# Mutating a minibinder against a NIPSNAP domain-containing protein

A phenylalanine sits among alanines on a helix of the target, a NIPSNAP domain-containing protein from Actinomycetes. The site around it takes in another helix and some strand residues, mixing nonpolar surface with charged side chains.

Target sequence: MAEYMLAQLRLRYGFATLERYNATMPLVRDLFESQGIRLRHGVVTRVGPLFEAWNLWEIEDQGHVARAFAALASSPSPEFETVAQALDEIVVSEDVRYLESLPFSPV

Starting 70-residue minibinder: GLLEELRRLSPEEAARRFERLADEPAATGTPGQRMTLRAFRRTFEAGFEQGDPALAEEIIEHFVAFLESN

A model of the two together, with the target as the first chain:
Amino acid sequence: MAEYMLAQLRLRYGFATLERYNATMPLVRDLFESQGIRLRHGVVTRVGPLFEAWNLWEIEDQGHVARAFAALASSPSPEFETVAQALDEIVVSEDVRYLESLPFSPV
Amino acid sequence: GLLEELRRLSPEEAARRFERLADEPAATGTPGQRMTLRAFRRTFEAGFEQGDPALAEEIIEHFVAFLESN
Repeated sequence: MAEYMLAQLRLRYGFATLERYNATMPLVRDLFESQGIRLRHGVVTRVGPLFEAWNLWEIEDQGHVARAFAALASSPSPEFETVAQALDEIVVSEDVRYLESLPFSPV
Repeated sequence: GLLEELRRLSPEEAARRFERLADEPAATGTPGQRMTLRAFRRTFEAGFEQGDPALAEEIIEHFVAFLESN
């Protein structure tokens, strides 16, 4: 049974924000993957609340994200600070849910 | 010390203390430090909501270590 963290992000309004988000998230993905947290899906609203993005991350357990941040923050790379700065400037709010897969789910 | 203090609190008291202790680092820290604090807060809250003392303990340890090094 797979465990997930779903991050629901409200971004600042604007095309430039989405551009910066698309440029930033590959770095976020690589940082988390270095800690064993895999991005399974990254989506943005096409119809509905605009400037909203969802990222589904596969984790080992609910403590995995905190362990990842503890490791990354203890010896912060330039990439870690670059990502944090970018997200701080473009993300208005973030809602997080911890989820488990259901038996019918392919992932 | 701080670690033992936080371990003794009820979930509501611990959440309030966590917020107070995080106020200065959240205001004056680097973007990476602020992002880290938010992640600790979210995981801490999940641990108490589910009544998982091992998870809550793990997060308290990470948070205290973060405060002592920053």

The binder's third helix lays Met35, Thr36 and Ala39 against that phenylalanine, target Phe69, while its Arg34 and Arg42 form salt bridges with target Asp88 and Glu94. Its fourth helix reaches target Gln62, Arg67 and Ala70.

All structures and binding changes here come from a computational model, not from measurement. Every mutation is in the binder, and each variant is made from, and compared with, the best design so far.

## Met39, Arg45 and Leu46

The sequence containing methionine in place of Ala39, arginine in place of Glu45 and leucine in place of Ala46 is predicted to bind more tightly. Along the third helix, Met39 keeps target Phe69 and adds Val65, while Leu46 keeps target Tyr98 and adds Gln62. Position 45 makes no steady contact either way. The added packing may outweigh the loss of binder Gln50's hydrogen bond to target Gln62. All three mutations carry forward.

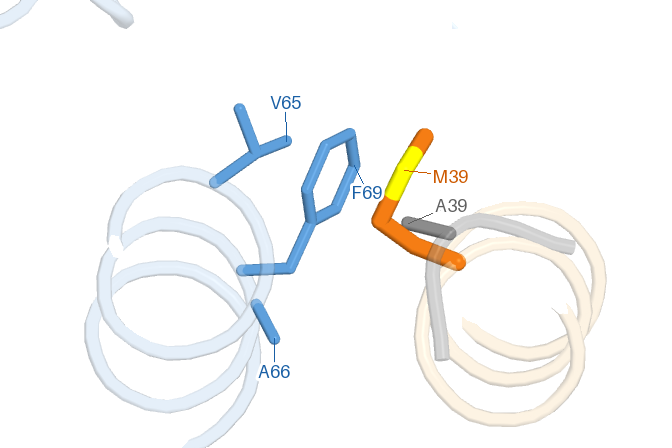
Methionine (orange) in place of Ala39 (gray), with target Val65, Ala66 and Phe69 (blue). In every panel, a dashed line is a polar contact in that particular model; the description keeps to bonds found in a majority of the models.

## Ile36, Ile43 and Pro58

With isoleucine in place of both Thr36 and Thr43, and proline in place of Glu58, predicted binding suffers badly. The threonines lay against target Phe69, Ala73 and Ala66, and Glu58 paired with target Arg67. The variant cannot be placed reliably, though proline removes that charge and may distort the fourth helix.

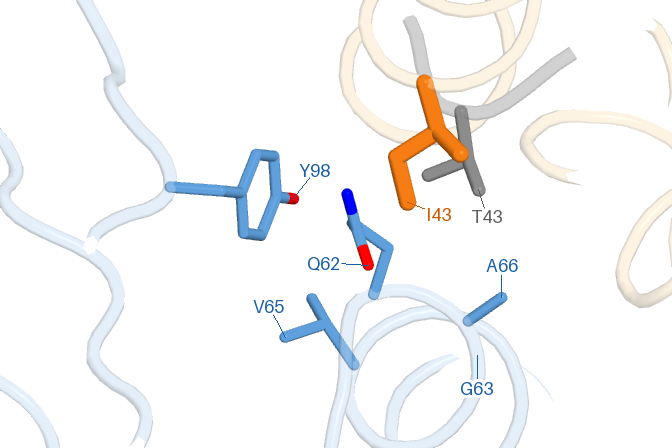
Isoleucine in place of Thr43, with target Gln62, Ala66 and Tyr98.

## Val36, His42 and Asn43

Swapping in valine for Thr36, histidine for Arg42 and asparagine for Thr43 is expected to leave a much weaker binder. Val36 trades target Phe69 for Phe80, His42 loses the bridge to target Glu94, and Asn43 leaves target Ala66. New hydrogen bonds to target Val96, Gln62 and Tyr98 apparently fail to compensate.

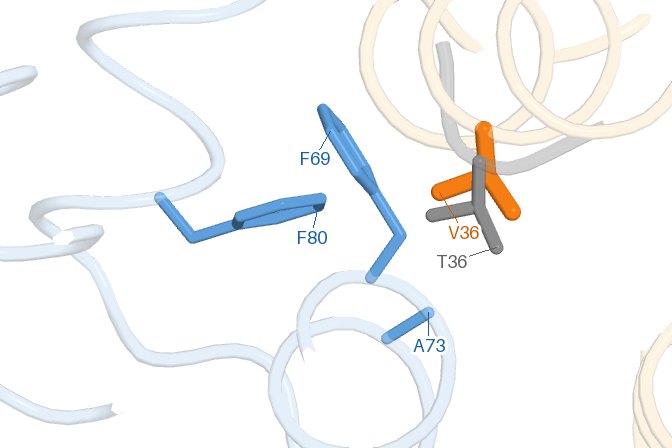
Valine in place of Thr36, with target Phe69, Ala73 and Phe80.

## Ile35, Lys36 and Trp42

The variant with isoleucine in place of Met35, lysine in place of Thr36 and tryptophan in place of Arg42 binds far more loosely in the model. No dependable pose emerges. Plausibly, lysine's charge is unwelcome beside target Phe69, which both Met35 and Thr36 covered, and tryptophan cannot replace the salt bridge to target Glu94.

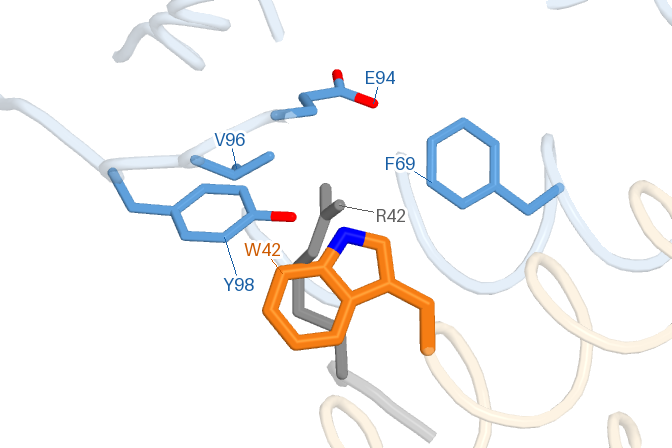
Tryptophan in place of Arg42, with target Glu94, Val96 and Tyr98.

## Met36 and Thr62

With methionine in place of Thr36 and threonine in place of His62, computed binding falls sharply, and the binder's placement is uncertain. Methionine may be too long for the space against target Phe69 and Ala73, or threonine too short to reach target Ala70 as histidine did.

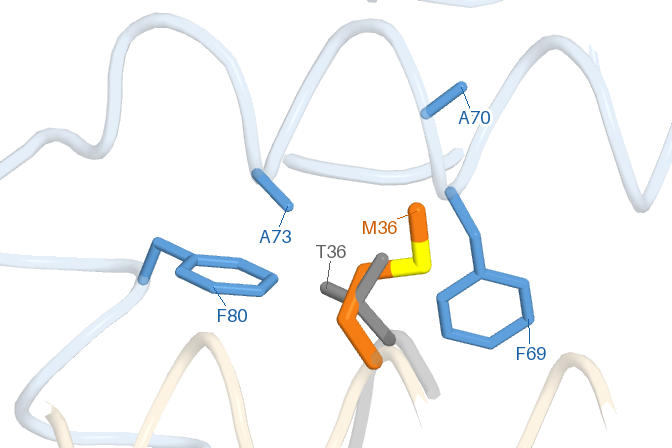
Methionine in place of Thr36, with target Phe69, Ala70 and Ala73.

## Phe6 and Ala39

Putting phenylalanine in place of Leu6 and alanine back in place of Met39 gives a stronger predicted binder. Ala39 gives up target Val65 but still touches Phe69, so methionine's reach seems dispensable. Position 6, in the first helix, has no steady target contact before or after. The contacts do not explain the gain, and both mutations are kept.

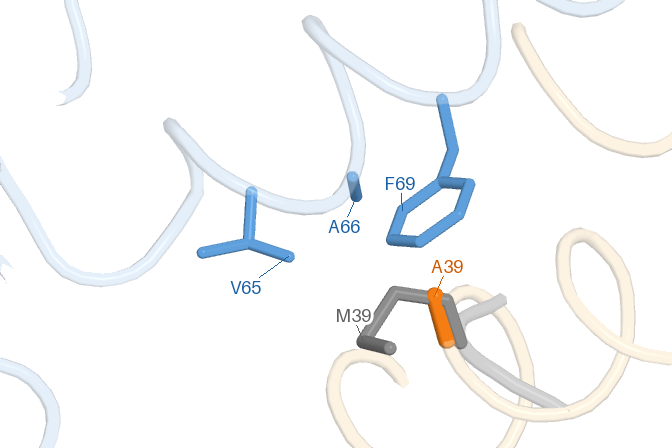
Alanine in place of Met39, with target Val65, Ala66 and Phe69.

## Arg33, Glu39 and Arg58

The sequence with arginine in place of Gln33, glutamate in place of Ala39 and arginine in place of Glu58 is predicted to bind much more loosely. Gln33 only grazed target Glu81. Without a trustworthy pose, I can only suspect the other two mutations, which would set a carboxylate against target Phe69 and a like charge beside target Arg67.

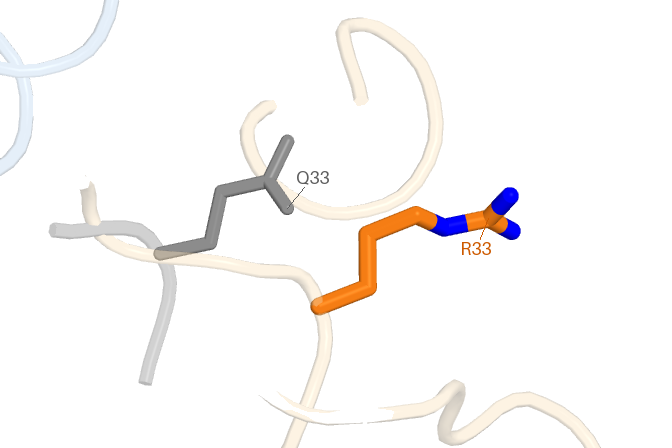
Arginine in place of Gln33, laid onto the earlier design's pose, with no target residue close enough to draw.

## Lys31, Tyr40 and Ile46

With lysine in place of Pro31, tyrosine in place of Phe40 and isoleucine in place of Leu46, modelled binding suffers greatly. Lys31 bridges to target Asp88, but binder Arg34 loses its own bridge there, suggesting a mere exchange of partners. Tyr40 brings a hydroxyl to the same nonpolar neighbors, target Ala66 and Ala70, and Ile46 loses target Gln62.

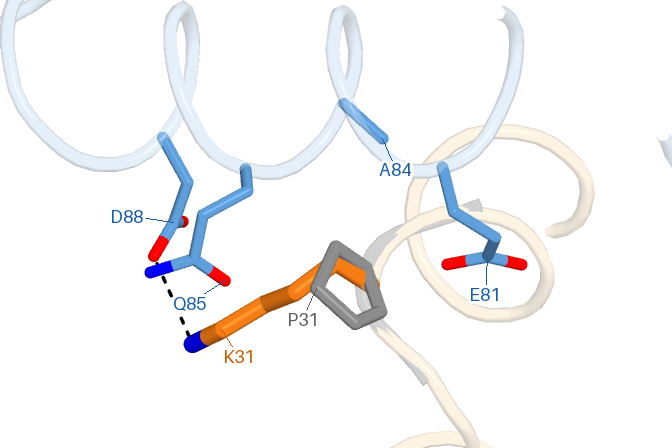
Lysine in place of Pro31, with target Ala84, Gln85 and Asp88.

## Lys32, Trp40 and Phe46

Swapping in lysine for Gly32, tryptophan for Phe40 and phenylalanine for Leu46 is expected to weaken binding. Lys32 and Trp40 gain hydrogen bonds to the target's backbone. However, binder Thr30 and position 32 lose theirs to target Glu81, Phe46 loses target Gln62, and binder Thr43 leaves target Ala66. The added bulk may shift how the third helix sits.

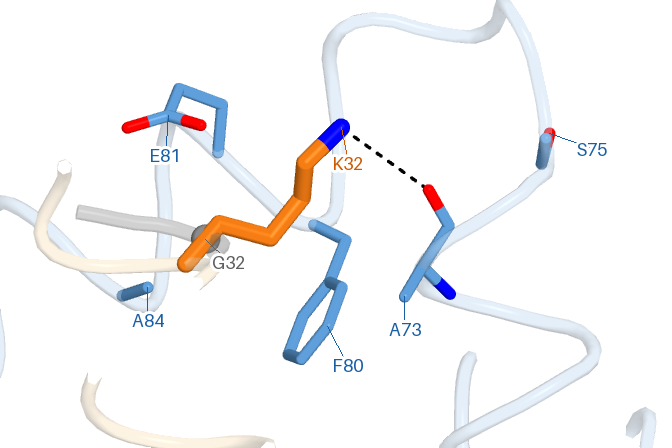
Lysine in place of Gly32, with target Ala73, Phe80 and Glu81.

## Ala40, Glu42 and Phe46

The variant carrying alanine in place of Phe40, glutamate in place of Arg42 and phenylalanine in place of Leu46 is computed to bind far more loosely. Its pose is unresolved. Likely costs are removing the ring that covered target Ala66 and Ala70, and turning attraction to target Glu94 into repulsion.

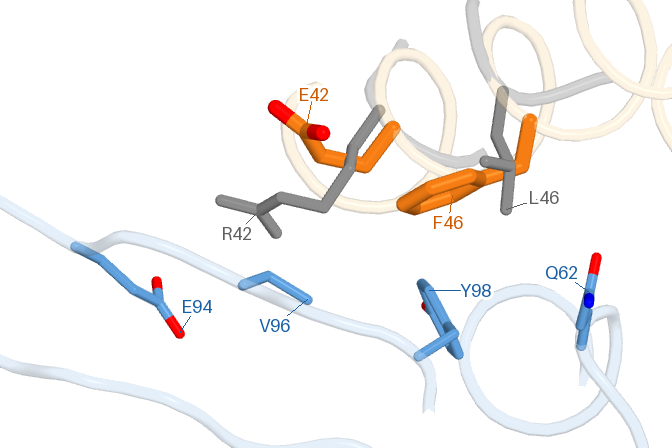
Phenylalanine in place of Leu46 and glutamate in place of Arg42, with target Gln62, Glu94, Val96 and Tyr98.

## Ser31 and Phe62

With serine in place of Pro31 and phenylalanine in place of His62, predicted binding is essentially unaffected. Ser31 retains target Ala84 and Gln85 and adds a backbone hydrogen bond to Glu81, while Phe62 retains target Arg67 and Ala70. That preserved packing may explain the tolerance, although binder Leu55 and Phe66 lose contacts. Neither mutation is kept.

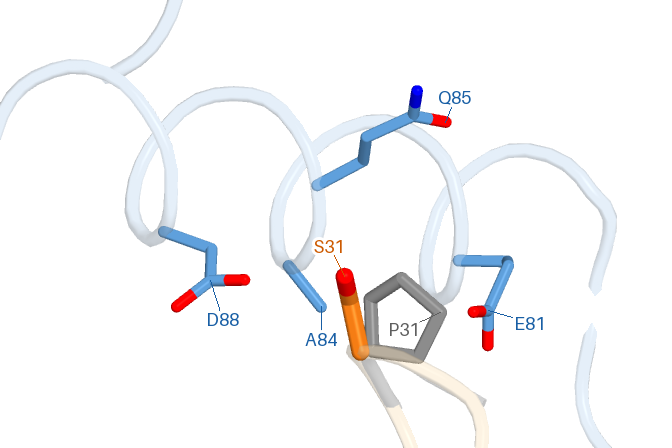
Serine in place of Pro31, with target Glu81, Ala84 and Gln85.

## Arg50 and Pro55

Putting arginine in place of Gln50 and proline in place of Leu55 leaves a much weaker binder in the model. Position 50 still only brushes target Gln62, and both Pro55 and binder Leu46 come away from it. Proline, lacking a backbone amide hydrogen, may also disturb the fourth helix.

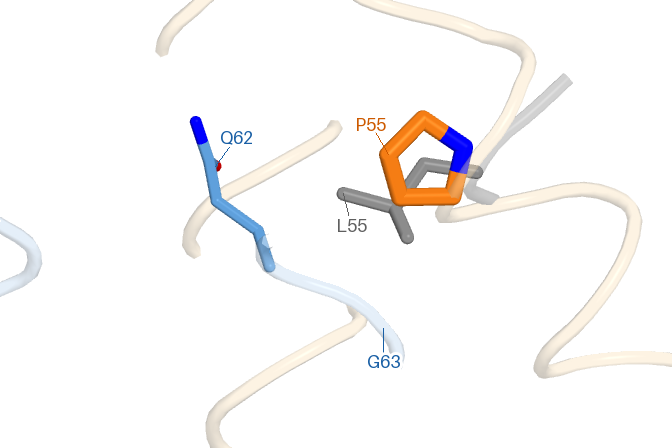
Proline in place of Leu55, with target Gln62 and Gly63.

## His55 and Trp58

The sequence containing histidine in place of Leu55 and tryptophan in place of Glu58 is predicted to bind far less tightly. His55 leaves target Gln62 and only skims Gly63. Trp58 lies against target Ala66 and Arg67 without the salt bridge, and binder His62 loses target Ala70. The large ring seems a poor exchange for these contacts.

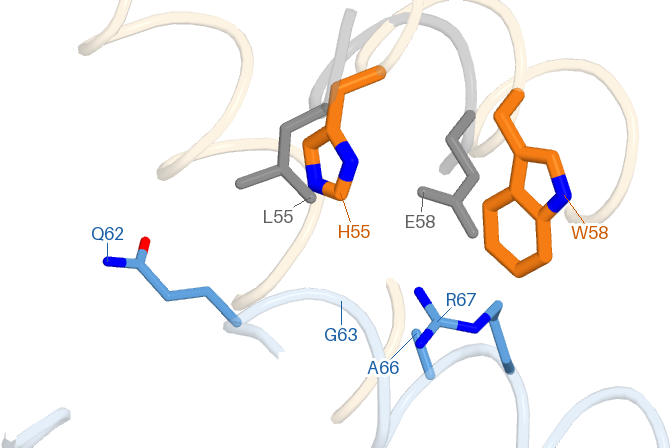
Tryptophan in place of Glu58 and histidine in place of Leu55, with target Gln62, Gly63, Ala66 and Arg67.

## Ala32 and Ala59

With alanine in place of both Gly32 and Ile59, computed binding improves. Ala32 trades a backbone hydrogen bond to target Glu81 for packing against Phe80, and position 59 gives up only a glancing contact with target Ala66. Elsewhere in the binder, Met35 moves from target Phe80 to Leu87, Pro31 reaches target Asp88, and Gln50 regains its hydrogen bond, though Thr30 and Phe66 lose contacts. A methyl at 32 may fill a small gap and steady the helix, but neither mutation is tested alone. Both carry forward.

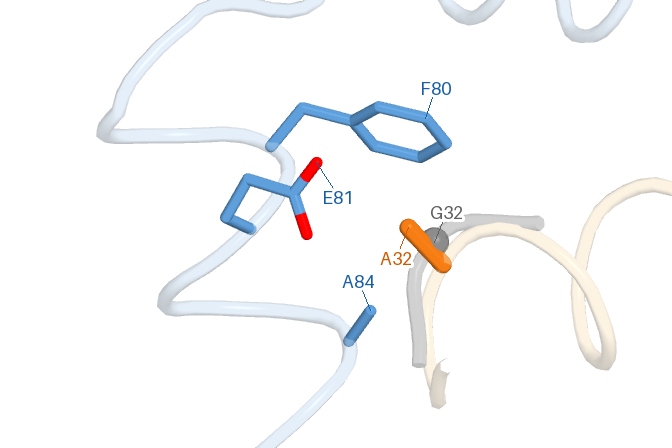
Alanine in place of Gly32, with target Phe80, Glu81 and Ala84.

## Lys42 and Leu58

Swapping in lysine for Arg42 and leucine for Glu58 is expected to give a weaker binder. Lys42 keeps the bridge to target Glu94 but loses Val96, while Leu58 touches target Gly63 and Arg67 with no charge to pair. Each original residue supplied both packing and charge, and both may matter.

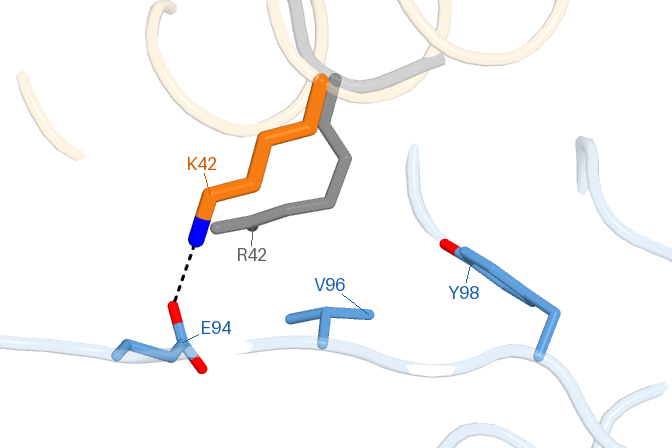
Lysine in place of Arg42, with target Glu94, Val96 and Tyr98.

## Leu42 and Tyr55

The variant with leucine in place of Arg42 and tyrosine in place of Leu55 binds more loosely in the model. Leu42 mirrors the lysine, keeping target Val96 but losing Glu94. Tyr55 spreads across target Asp61, Gln62 and Gly63, perhaps displacing binder Leu46 and Gln50, which both lose their contact with that glutamine.

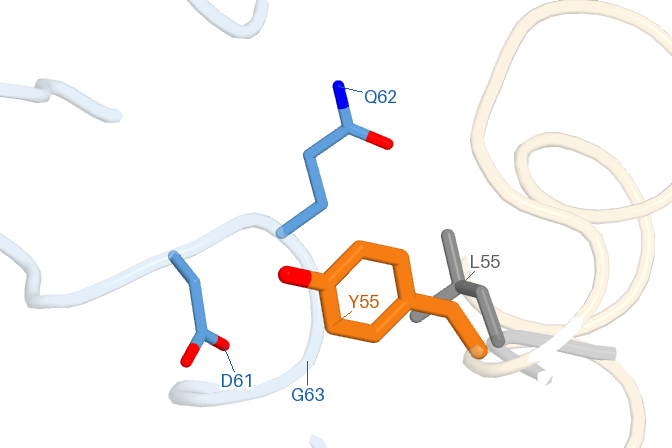
Tyrosine in place of Leu55, with target Asp61, Gln62 and Gly63.

## Asp57 and Gln61

With aspartate in place of Glu57 and glutamine in place of Glu61, predicted binding stays about the same. Neither fourth-helix position steadily touches the target before or after, and neither mutation is kept.

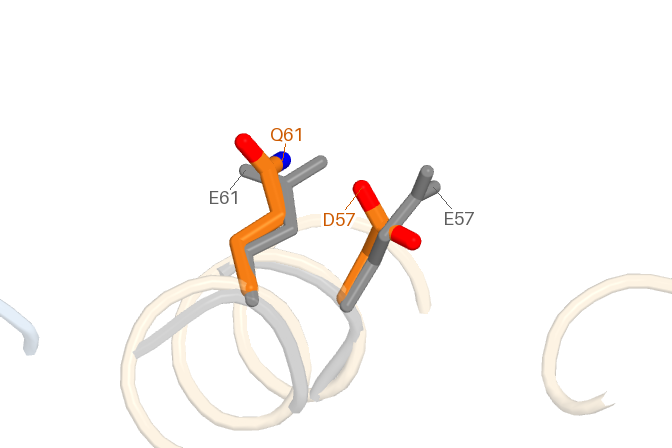
Aspartate in place of Glu57 and glutamine in place of Glu61, with no target residue close enough to draw.

## Met32 and Ser55

Putting methionine in place of Ala32 and serine in place of Leu55 gives a far weaker predicted binder. Met32 keeps target Phe80 and adds Ala73 and Pro76, while Ser55 replaces packing against target Gln62 with a hydrogen bond. The contacts hardly explain so large a drop, though crowding at 32 or lost nonpolar surface at 55 could contribute.

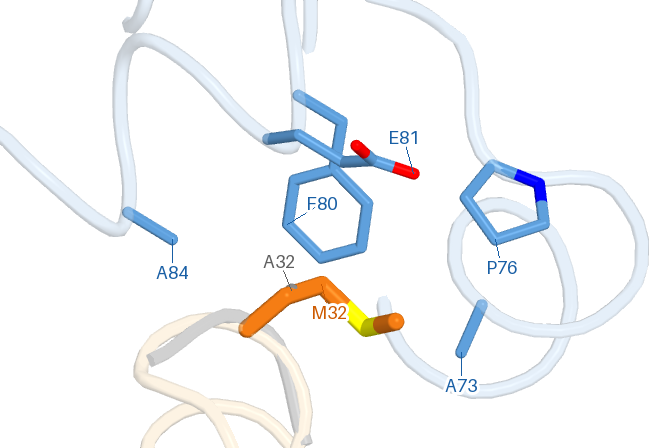
Methionine in place of Ala32, with target Ala73, Pro76 and Phe80.

## Pro10 and Gln61

The sequence containing proline in place of Ser10 and glutamine in place of Glu61 is predicted to bind about as tightly as before. Position 10 lies in a loop and, like 61, makes no steady target contact in either form. Neither mutation carries forward.

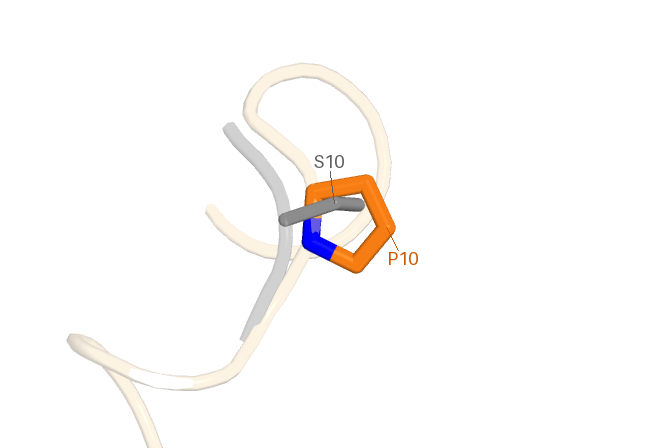
Proline in place of Ser10, with no target residue close enough to draw.

## The resulting design and what the target wants

The best design overall is the variant that introduced Ala32 and Ala59. It also carries Phe6, Arg45 and Leu46, and it is predicted to bind far better than the starting design, with a confidently modelled interface.

Final sequence: GLLEEFRRLSPEEAARRFERLADEPAATGTPAQRMTLRAFRRTFRLGFEQGDPALAEEAIEHFVAFLESN

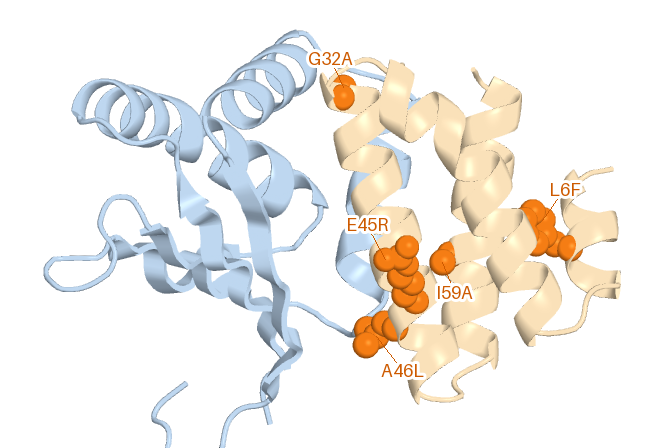
The whole final complex, with the target pale blue, the binder pale orange and the side chains that differ from the start as orange spheres.

Because mutations always came in groups, preferences at single positions are inferences. The predictions favor a closely fitted third helix, with Met35, Thr36 and Ala39 around target Phe69, and Phe40 and Thr43 over target Ala66. They also favor a small alanine at 32 against target Phe80, and leucine at 46 spanning target Gln62 and Tyr98. On the fourth helix, Leu55 supplies nonpolar packing against the same glutamine.

Around this core, the predictions favor complementary charges: Arg34 for target Asp88, Arg42 for target Glu94 (with its long side chain also covering Val96), and Glu58 for target Arg67. Every variant that replaces binder Thr36, Phe40, Arg42, Leu55 or Glu58 fares worse. The changes to avoid appear to be charge beside target Phe69, long side chains at 32, proline at 55 or 58, and new contacts bought at the cost of existing packing and salt bridges.